# Mutating a minibinder against a bacterial PIG-L family deacetylase

Target, a bacterial PIG-L family deacetylase: MEKMGEYIMVIGAHPDDELLGSAGTIKRLINEGYKVISIITALGRKEEAHHIKQLGERANQELGIEKVIFLEHTNLELECIPLHKLVKELEQLIRVYQPEKIFTHHYGDVNMDHQRTFQAVLTAARPLPNQKPIELLTFETLSSSEWERNTADKLFKPNYFVNITDTMDAKLAALHHYDVEMRDYPHPRSYEGVTHLGRVRGMTAGVEYAEAFEVVRRIWK

Starting design, a 94-residue minibinder: MSKSKRKKLVKKLRKVDKEFEKIHKKLAKGKLKNGDEVKKIAKKLLKVLKKAGLEDSKEYKRALRIYKNINDRYFRMYFFAAYRINQKLIRELE

Here is the predicted structure of the unmutated complex.
């Protein structure tokens, strides 16, 4: 039976980050009847924003994502706006969609936009008495998370694995819409790299392909 | 490479691109079951590059490595890797 009206949010800093980290999981959630809302917090240069939005719309349509929302911080890097402003924007979206789960960037990541996105989501999704409980999980991002320092506080330590064996094809197909952002093997941001990571995380979980997450908060209802 | 040769190559790459697009649609629907079609399209790409005199290029060498490694277990990633070579060349030569 489909879970009509149940929302999941996936919040990435840049177009395609959410796919690298969670496209297989996103497709699986959609197949299970969830409505997925994708939120992109940074667009970068204004003159490229229209093209990037078009690529994002095609990739999200491929997966069946309900809506993709671009926060319009195109003239400034995320580190140049007050964190409180980003938090307020995300809080408003959380009030509108009332998501059951939020997926976002792991904070141990060399990219400052990923780190700020994580911090803003963590604050915006804080558990308040008058709000629907929200689970919060973080994904790794190829060509970013694995290049961060390997200290205990920065290391991606996945403890939740989603079997994506049946949705790995959809992940690769969705990423293809962003082919200009992909690189050639042995660069980690390659179709081979995405596949190899999926198999490594799959082996950890005893399945052929998995996406891995570090849990911030889970809730047994 | 001459302007005439470049224009001919792009025309051929665009024909191969349409075939990549058809296979992509099959893959997205879960209908691509083995590596046979992927080997076939990778070979067409190699033939186009060879006729264009690009056997010593990075693109040809990468496409050849992809072609040699396609099998029924690892055809999906190699499909997109080959597709990328074709599309990147079109972007660079136009």
């Amino acid at each position: 039976m489909e879970k009509m009206g149940e929302y999941i949010m996936v919040i990435g800093a840049h177009p395609d980050d959410e796919l690298l980290g969670s496209a297989g999981t996103i497709k699986r959630l959609i197949n299970e009847g969830y409505k997925v809302i994708s939120i992109i917090t940074a667009l970068g240069r204004k003159e490229e924003a229209h093209h990037i939005k078009q690529l994002g719309e095609r990739a999200n349509q491929e997966l069946g994502i309900e809506k993709v929302i671009f926060l319009e911080h195109t003239n400034l890097e995320l580190e140049c706006i007050p964190l409180h402003k980003l938090v307020k924007e995300l809080e408003q979206l959380i009030r509108v969609y009332q998501p059951e789960k939020i997926f976002t960037h792991h904070y141990g990541d060399v990219n400052m936009d990923h780190q700020r996105t994580f911090q803003a989501v963590l604050t915006a999704a804080r558990p308040l008495p008058n709000q629907k409980p929200i689970e919060l999980l973080t994904f790794e991002t190829l060509s970013s998370s694995e290049w961060e320092r390997n200290t205990a506080d920065k290391l991606f330590k996945p403890n939740y694995f989603v079997n994506i064996t049946d949705t790995m094809d959809a992940k690769l197909a969705a990423l293809h819409h962003y082919d200009v952002e992909m690189r050639d093997y042995p660069h980690p941001r390659s179709y081979e790299g995405v596949t190899h990571l999926g198999r490594v995380r799959g082996m950890t979980a005893g399945v052929e392909y998995a996406e891995a997450f570090e849990v911030v908060r889970r809730i047994w209802k | 490479m001459s302007k005439s040769k470049r224009k001919k190559l792009v025309k051929k790459l665009r024909k191969v691109d349409k075939e990549f697009e058809k296979i992509h649609k099959k893959l997205a629907k879960g209908k691509l079951k083995n590596g046979d079609e992927v080997k076939k399209i990778a070979k067409k790409l190699l033939k186009v590059l060879k006729k264009a005199g690009l056997e010593d290029s990075k693109e040809y060498k990468r496409a050849l490595r992809i072609y040699k490694n396609i099998n029924d277990r690892y055809f999906r990633m190699y499909f997109f890797a080959a597709y990328r070579i074709n599309q990147k060349l079109i972007r660079e030569l136009e």

The site is largely helical and rich in acidic residues, including the target's Glu62, Asp169, Asp179, Asp184 and Glu192. Among them, target Leu172, Ala173, His176 and Tyr191 offer a surface for packing, while Arg183 and Arg199 add positive charge. The binder meets the site mainly through its first and fourth helices and the loop before the fourth. All structures and outcomes here are computed predictions, and none has been confirmed by experiment.

## Aspartate in place of Leu27

Q: Leu27, in the binder's first helix, rests against target Asp169. What happens with aspartate there?

A: The predicted loss is large, and the starting sequence remains the working design. The variant cannot be placed reliably on the target. A likely cause is that a nonpolar contact gives way to repulsion between two carboxylates.

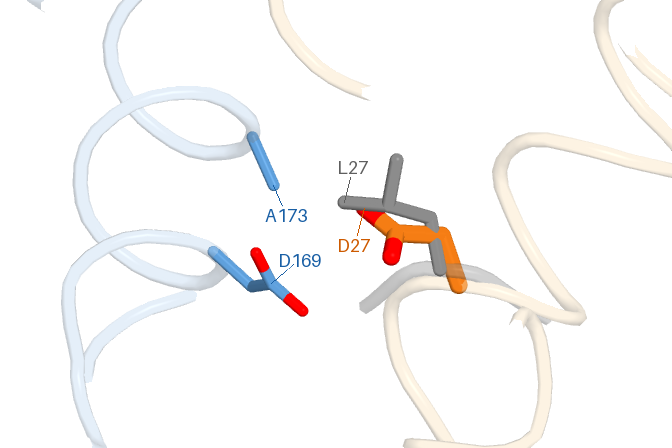
Aspartate (orange) in place of Leu27 (gray), laid onto the earlier design's pose, with target Asp169 and Ala173 in blue. Throughout, dashed lines are the polar contacts of just the one model drawn; the text follows the consensus of the predictions, so the two can differ.

## Lysine in place of Arg73, histidine in place of Gln87

Q: The binder's loop residue Arg73 sits near the like-charged target Arg199, and its fourth-helix Gln87 grazes target His176 and Asp179. How do lysine and histidine compare?

A: Predicted binding is about the same, and neither mutation is kept. Lys73 finds no lasting partner, His87 stays peripheral, and binder Arg84 loses its salt bridge to target Asp179. Both mutated positions may contribute little here.

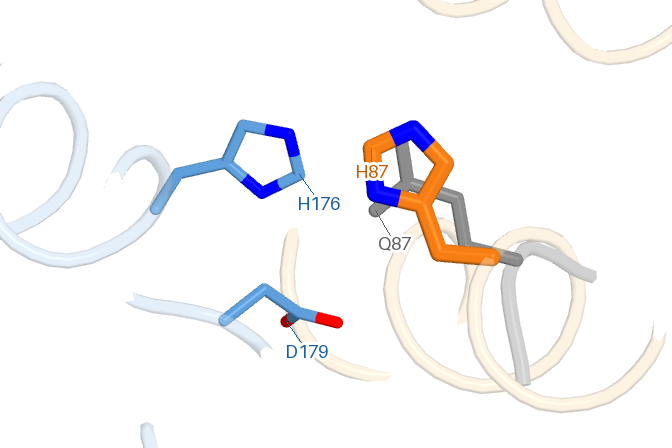
Histidine in place of Gln87, with target His176 and Asp179.

## Isoleucine in place of Leu27

Q: What if binder Leu27, lying against target Asp169, becomes its isomer isoleucine?

A: The modelled interface improves, making this the working design. Ile27 still meets Asp169, and neighbouring binder Ala28 now touches target Glu62. Branching nearer the backbone may seat the helix better while keeping the position nonpolar.

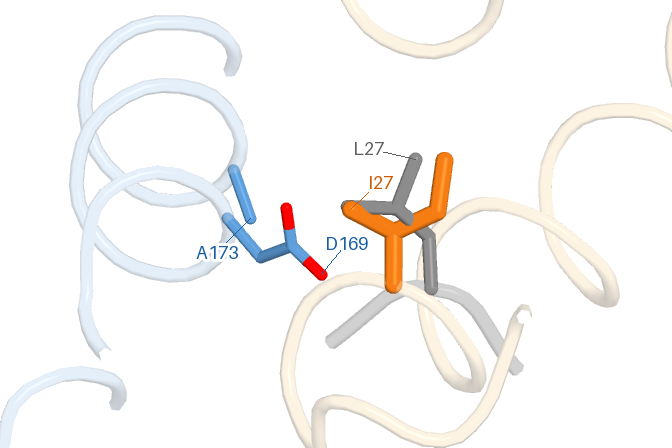
Isoleucine in place of Leu27, with target Asp169 and Ala173.

## Tyrosine in place of Met77, leucine in place of Tyr83

Q: In the binder's fourth helix, Met77 lies across target Glu192, Thr195 and His196, and Tyr83 leans on target His176. What do tyrosine and leucine do in their places?

A: The modelled interaction gets much weaker, and both are dropped. No dependable bound arrangement emerges. A rigid ring may not fit where flexible methionine does, though either mutation could be responsible.

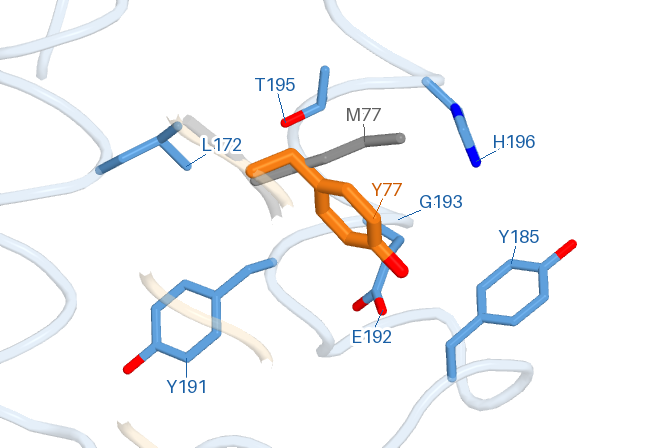
Tyrosine in place of Met77, laid onto the earlier design's pose, with target residues including Glu192, Thr195 and His196.

## Histidine in place of Ile27

Q: Binder Ile27 contacts target Asp169. How does histidine fare there?

A: This design is predicted to bind far more weakly, so Ile27 stays. Its position on the target becomes uncertain. Together with the aspartate result, this suggests that position 27 needs an aliphatic side chain despite its charged neighbour.

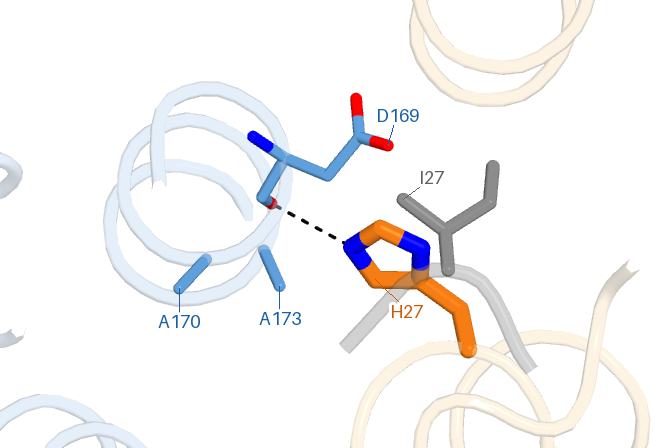
Histidine in place of Ile27, with target Asp169, Ala170 and Ala173.

## Leucine in place of Arg84

Q: Arg84, in the binder's fourth helix, forms salt bridges with target Asp179 and Asp184, hydrogen-bonds to the backbone of Asp179 and Met182, and touches Arg183 and Tyr191. What follows from leucine?

A: A large predicted loss follows, and leucine is discarded. It preserves the packing but none of the polar bonds, which probably matter in this acidic spot. Binder Gln87 gains a hydrogen bond to Asp179, while binder His24 and Ile27 lose contact with target Ala173 and Asp169, respectively.

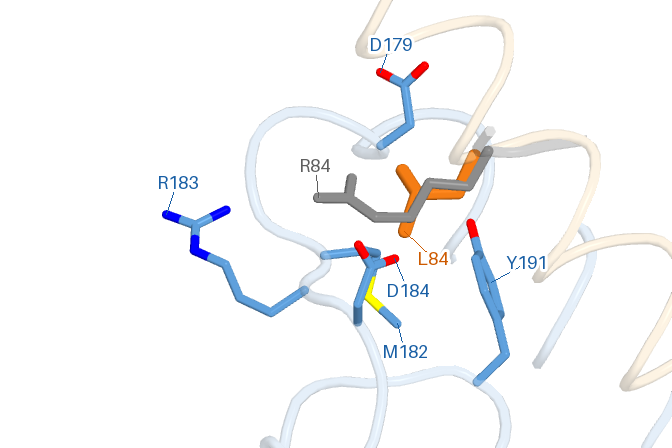
Leucine in place of Arg84, with target Asp179, Met182, Arg183, Asp184 and Tyr191.

## Arginine in place of Tyr83, histidine in place of Arg84

Q: Binder Tyr83 touches target His176, while binder Arg84 bridges target Asp179 and Asp184 beside Arg183. What if they become arginine and histidine?

A: The design is predicted to bind more tightly, and both mutations carry forward. Arg83 hydrogen-bonds to His176, His84 to Asp179, and binder His24 to target Glu62. Histidine also fits against target Met182 and Tyr191. The new bonds may help, but the credit cannot be divided.

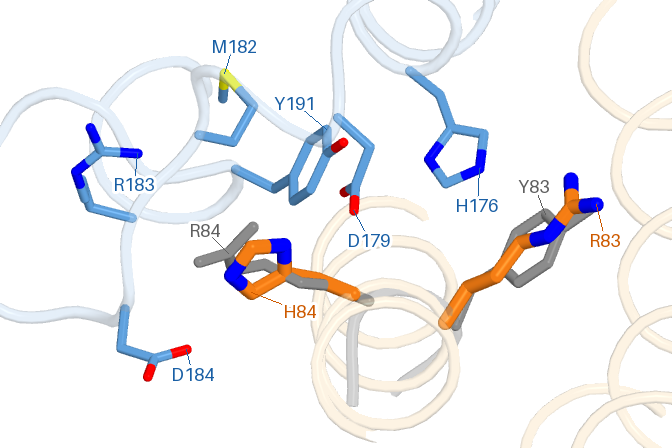
Arginine in place of Tyr83 and histidine in place of Arg84, with target residues including His176, Asp179 and Tyr191.

## Glutamate in place of Tyr78

Q: Tyr78, in the binder's fourth helix, only brushes target Glu192. What does glutamate change?

A: The modelled interface holds level, and Tyr78 stays. Glu78 has no steady target contact, although binder His84 gains a hydrogen bond to target Asp184. Position 78 probably lies too far out to matter much.

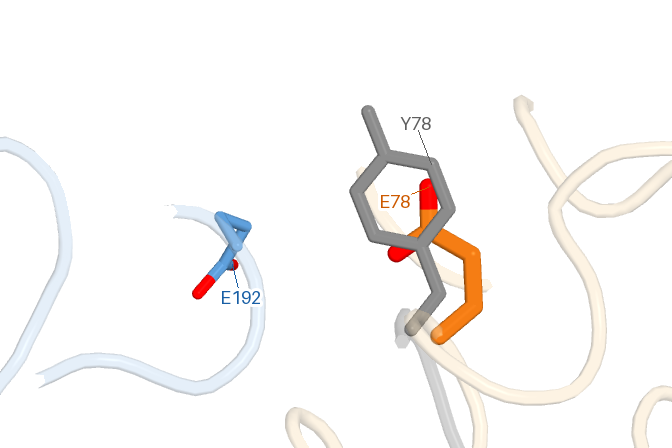
Glutamate in place of Tyr78, with target Glu192.

## Glutamate in place of Arg73

Q: Binder Arg73 puts a positive charge near target Arg199. What comes of reversing it with glutamate?

A: There is no clear predicted gain or loss, so Arg73 remains. Glu73 forms a salt bridge with Arg199 but also approaches target Glu208, perhaps trading one repulsion for another.

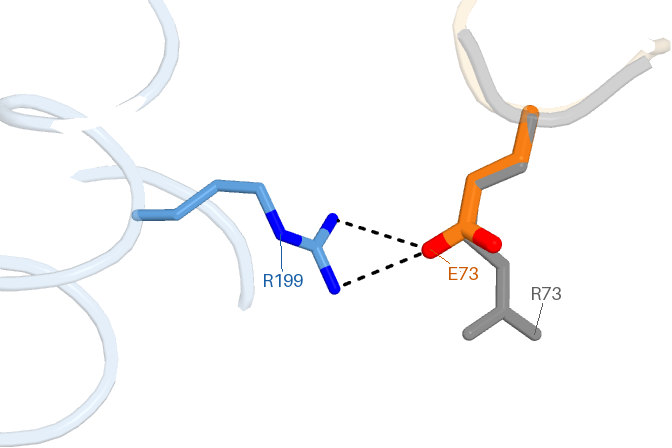
Glutamate in place of Arg73, with target Arg199.

## Aspartate in place of Tyr74

Q: The binder's loop residue Tyr74 lies against target Arg199 and hydrogen-bonds to it. How does aspartate compare?

A: The modelled interaction gets stronger, and Asp74 joins the working design. It forms a salt bridge with Arg199. From this position, pairing charges seems to be worth more than the ring's contacts.

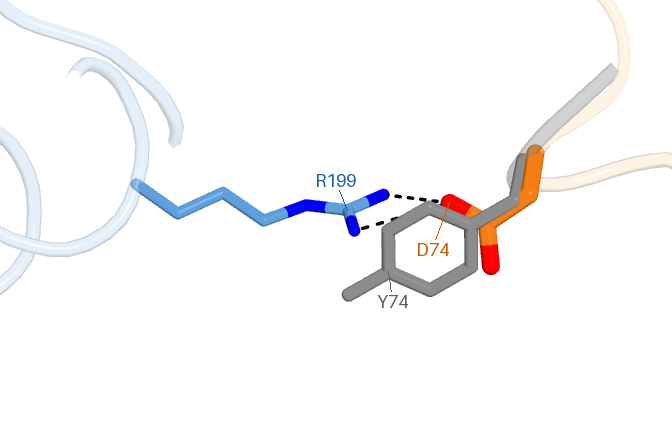
Aspartate in place of Tyr74, with target Arg199.

## Arginine in place of His84

Q: Binder His84 hydrogen-bonds to target Asp179 and nestles against Met182, Arg183 and Tyr191. What happens when arginine returns?

A: Predicted binding hardly moves, and His84 is retained. Arginine recovers its salt bridges and backbone bonds, possibly offset by repulsion from target Arg183, while binder Arg83 loses its hydrogen bond to target His176. Unlike leucine, both residues can donate side-chain hydrogen bonds, which may be what this position needs.

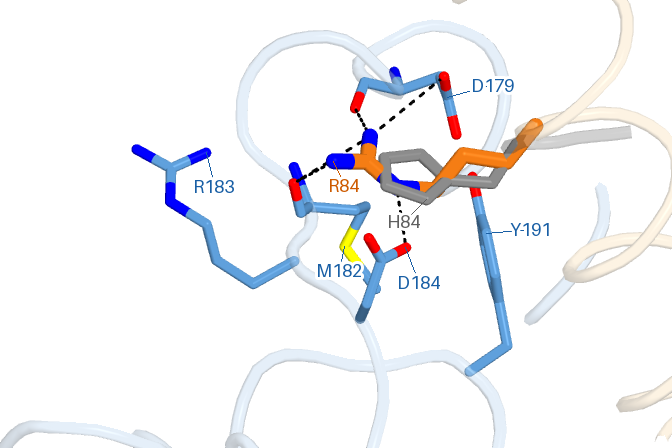
Arginine in place of His84, with target Asp179, Met182, Arg183, Asp184 and Tyr191.

## Alanine in place of Arg76

Q: Arg76, in the binder's fourth helix, lies against target Asp169 in a salt bridge. What does trimming it to alanine do?

A: It brings a predicted gain, and Ala76 is kept. Alanine still touches Asp169 without the bridge. Binder Gln87 gains a hydrogen bond to target His176, and binder Met77 loses touch with target His196. The smaller side chain may let the helix settle more comfortably.

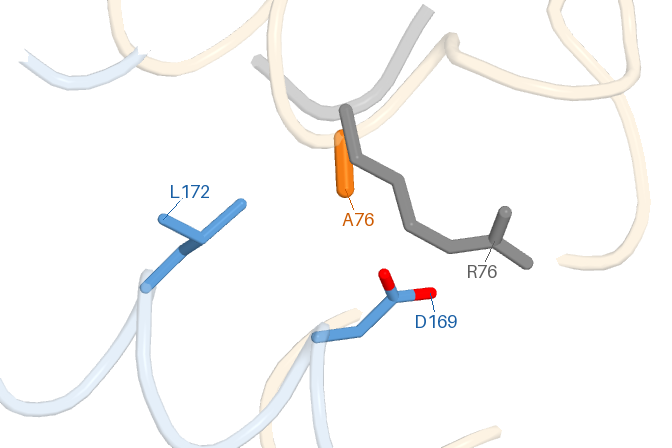
Alanine in place of Arg76, with target Asp169 and Leu172.

## Phenylalanine in place of Arg83

Q: Binder Arg83 rests on target His176 and hydrogen-bonds to it. What is the effect of phenylalanine?

A: The modelled interaction is essentially unchanged, leaving Arg83 in place. Phe83 keeps the contact without the hydrogen bond, suggesting that covering His176 matters more than bonding to it.

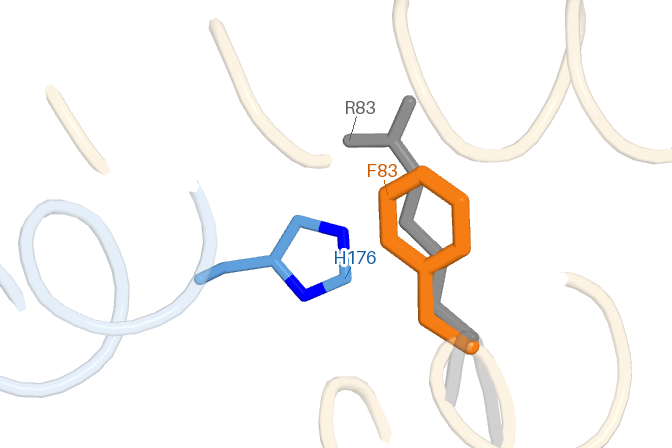
Phenylalanine in place of Arg83, with target His176.

## Glutamate in place of Ala76

Q: Binder Ala76 sits against target Asp169. How does glutamate fare there?

A: The modelled interface deteriorates sharply, and Ala76 stays. Glu76 brings its negative charge close to Asp169, probably adding repulsion as well as bulk where a small residue fits best.

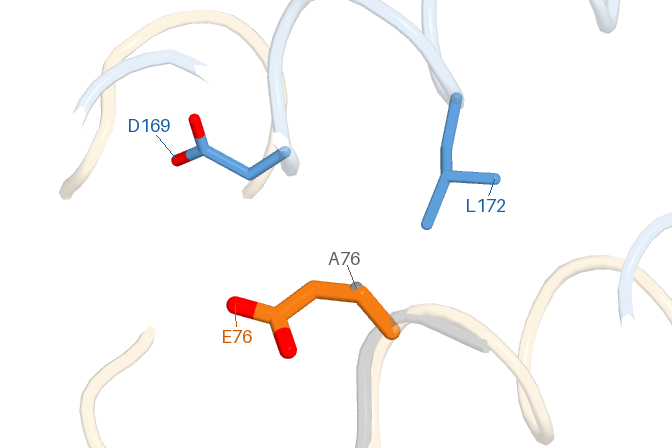
Glutamate in place of Ala76, with target Asp169 and Leu172.

## Tyrosine in place of both His24 and Ala81

Q: The binder's first-helix His24 hydrogen-bonds to target Glu62 and the Ala173 backbone, and touches His176 and His177. Its fourth-helix Ala81 skims target Tyr191 and Glu192. What if both become tyrosine?

A: The design is predicted to bind more weakly and is set aside. Tyr24 bonds to Glu62 and His177 but not the Ala173 backbone, and Tyr81 meets Glu192. Binder Ala28 leaves Glu62, and binder Gln87 loses its bond to His176. Either larger ring might disturb the fit.

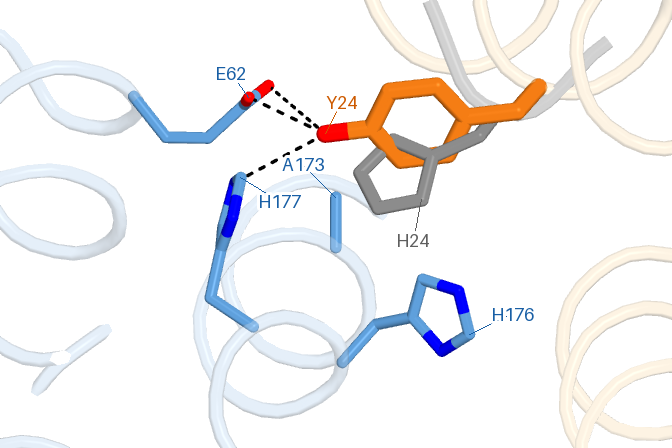
Tyrosine in place of His24, with target Glu62, Ala173, His176 and His177.

## Alanine in place of Arg62

Q: Arg62, in the binder's third helix, forms a salt bridge with target Asp184. What happens with alanine?

A: Predicted binding stays about level, and the working design keeps Arg62. Ala62 makes no lasting contact. The bridge appears dispensable, perhaps because binder His84 and Lys88 also engage Asp184.

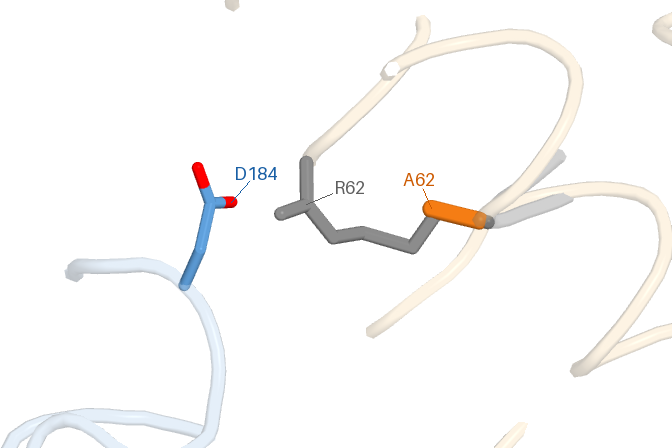
Alanine in place of Arg62, with target Asp184.

## The resulting design

The best design carries isoleucine in place of Leu27, aspartate in place of Tyr74, alanine in place of Arg76, arginine in place of Tyr83 and histidine in place of Arg84. It is predicted to bind far more tightly than the start, with a confidently modelled interface.

Its sequence: MSKSKRKKLVKKLRKVDKEFEKIHKKIAKGKLKNGDEVKKIAKKLLKVLKKAGLEDSKEYKRALRIYKNINDRDFAMYFFAARHINQKLIRELE

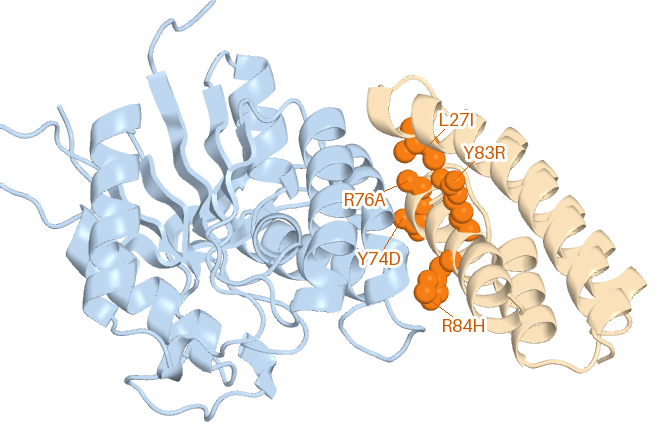
The whole final complex, with the target pale blue, the binder pale orange and side chains that differ from the start as orange spheres.

## What this target wants from a binder

The binder's fourth helix carries most of the modelled interface. Its Phe80, never varied, lies against target Leu172, Ala173, His176 and Tyr191. The predictions favor a hydrogen-bond donor, histidine or arginine, at binder position 84 facing target Asp179, and accept arginine or phenylalanine at 83 against target His176.

Near target Asp169, they favor nonpolar side chains: alanine at 76 and isoleucine at 27, although the latter's direct contact does not persist in the final model. In the binder's loop they favor aspartate at 74, paired with target Arg199. Binder positions 62, 73, 78 and 87 tolerate the mutations tried.

The predictions argue against acidic residues at 27 or 76, histidine at 27 and leucine at 84. They also support keeping binder His24, Met77 and Ala81, though tyrosine at those positions is tested only in paired mutations. A salt bridge alone is no guarantee of a predicted gain, since its value appears to depend on fit and neighbouring charges.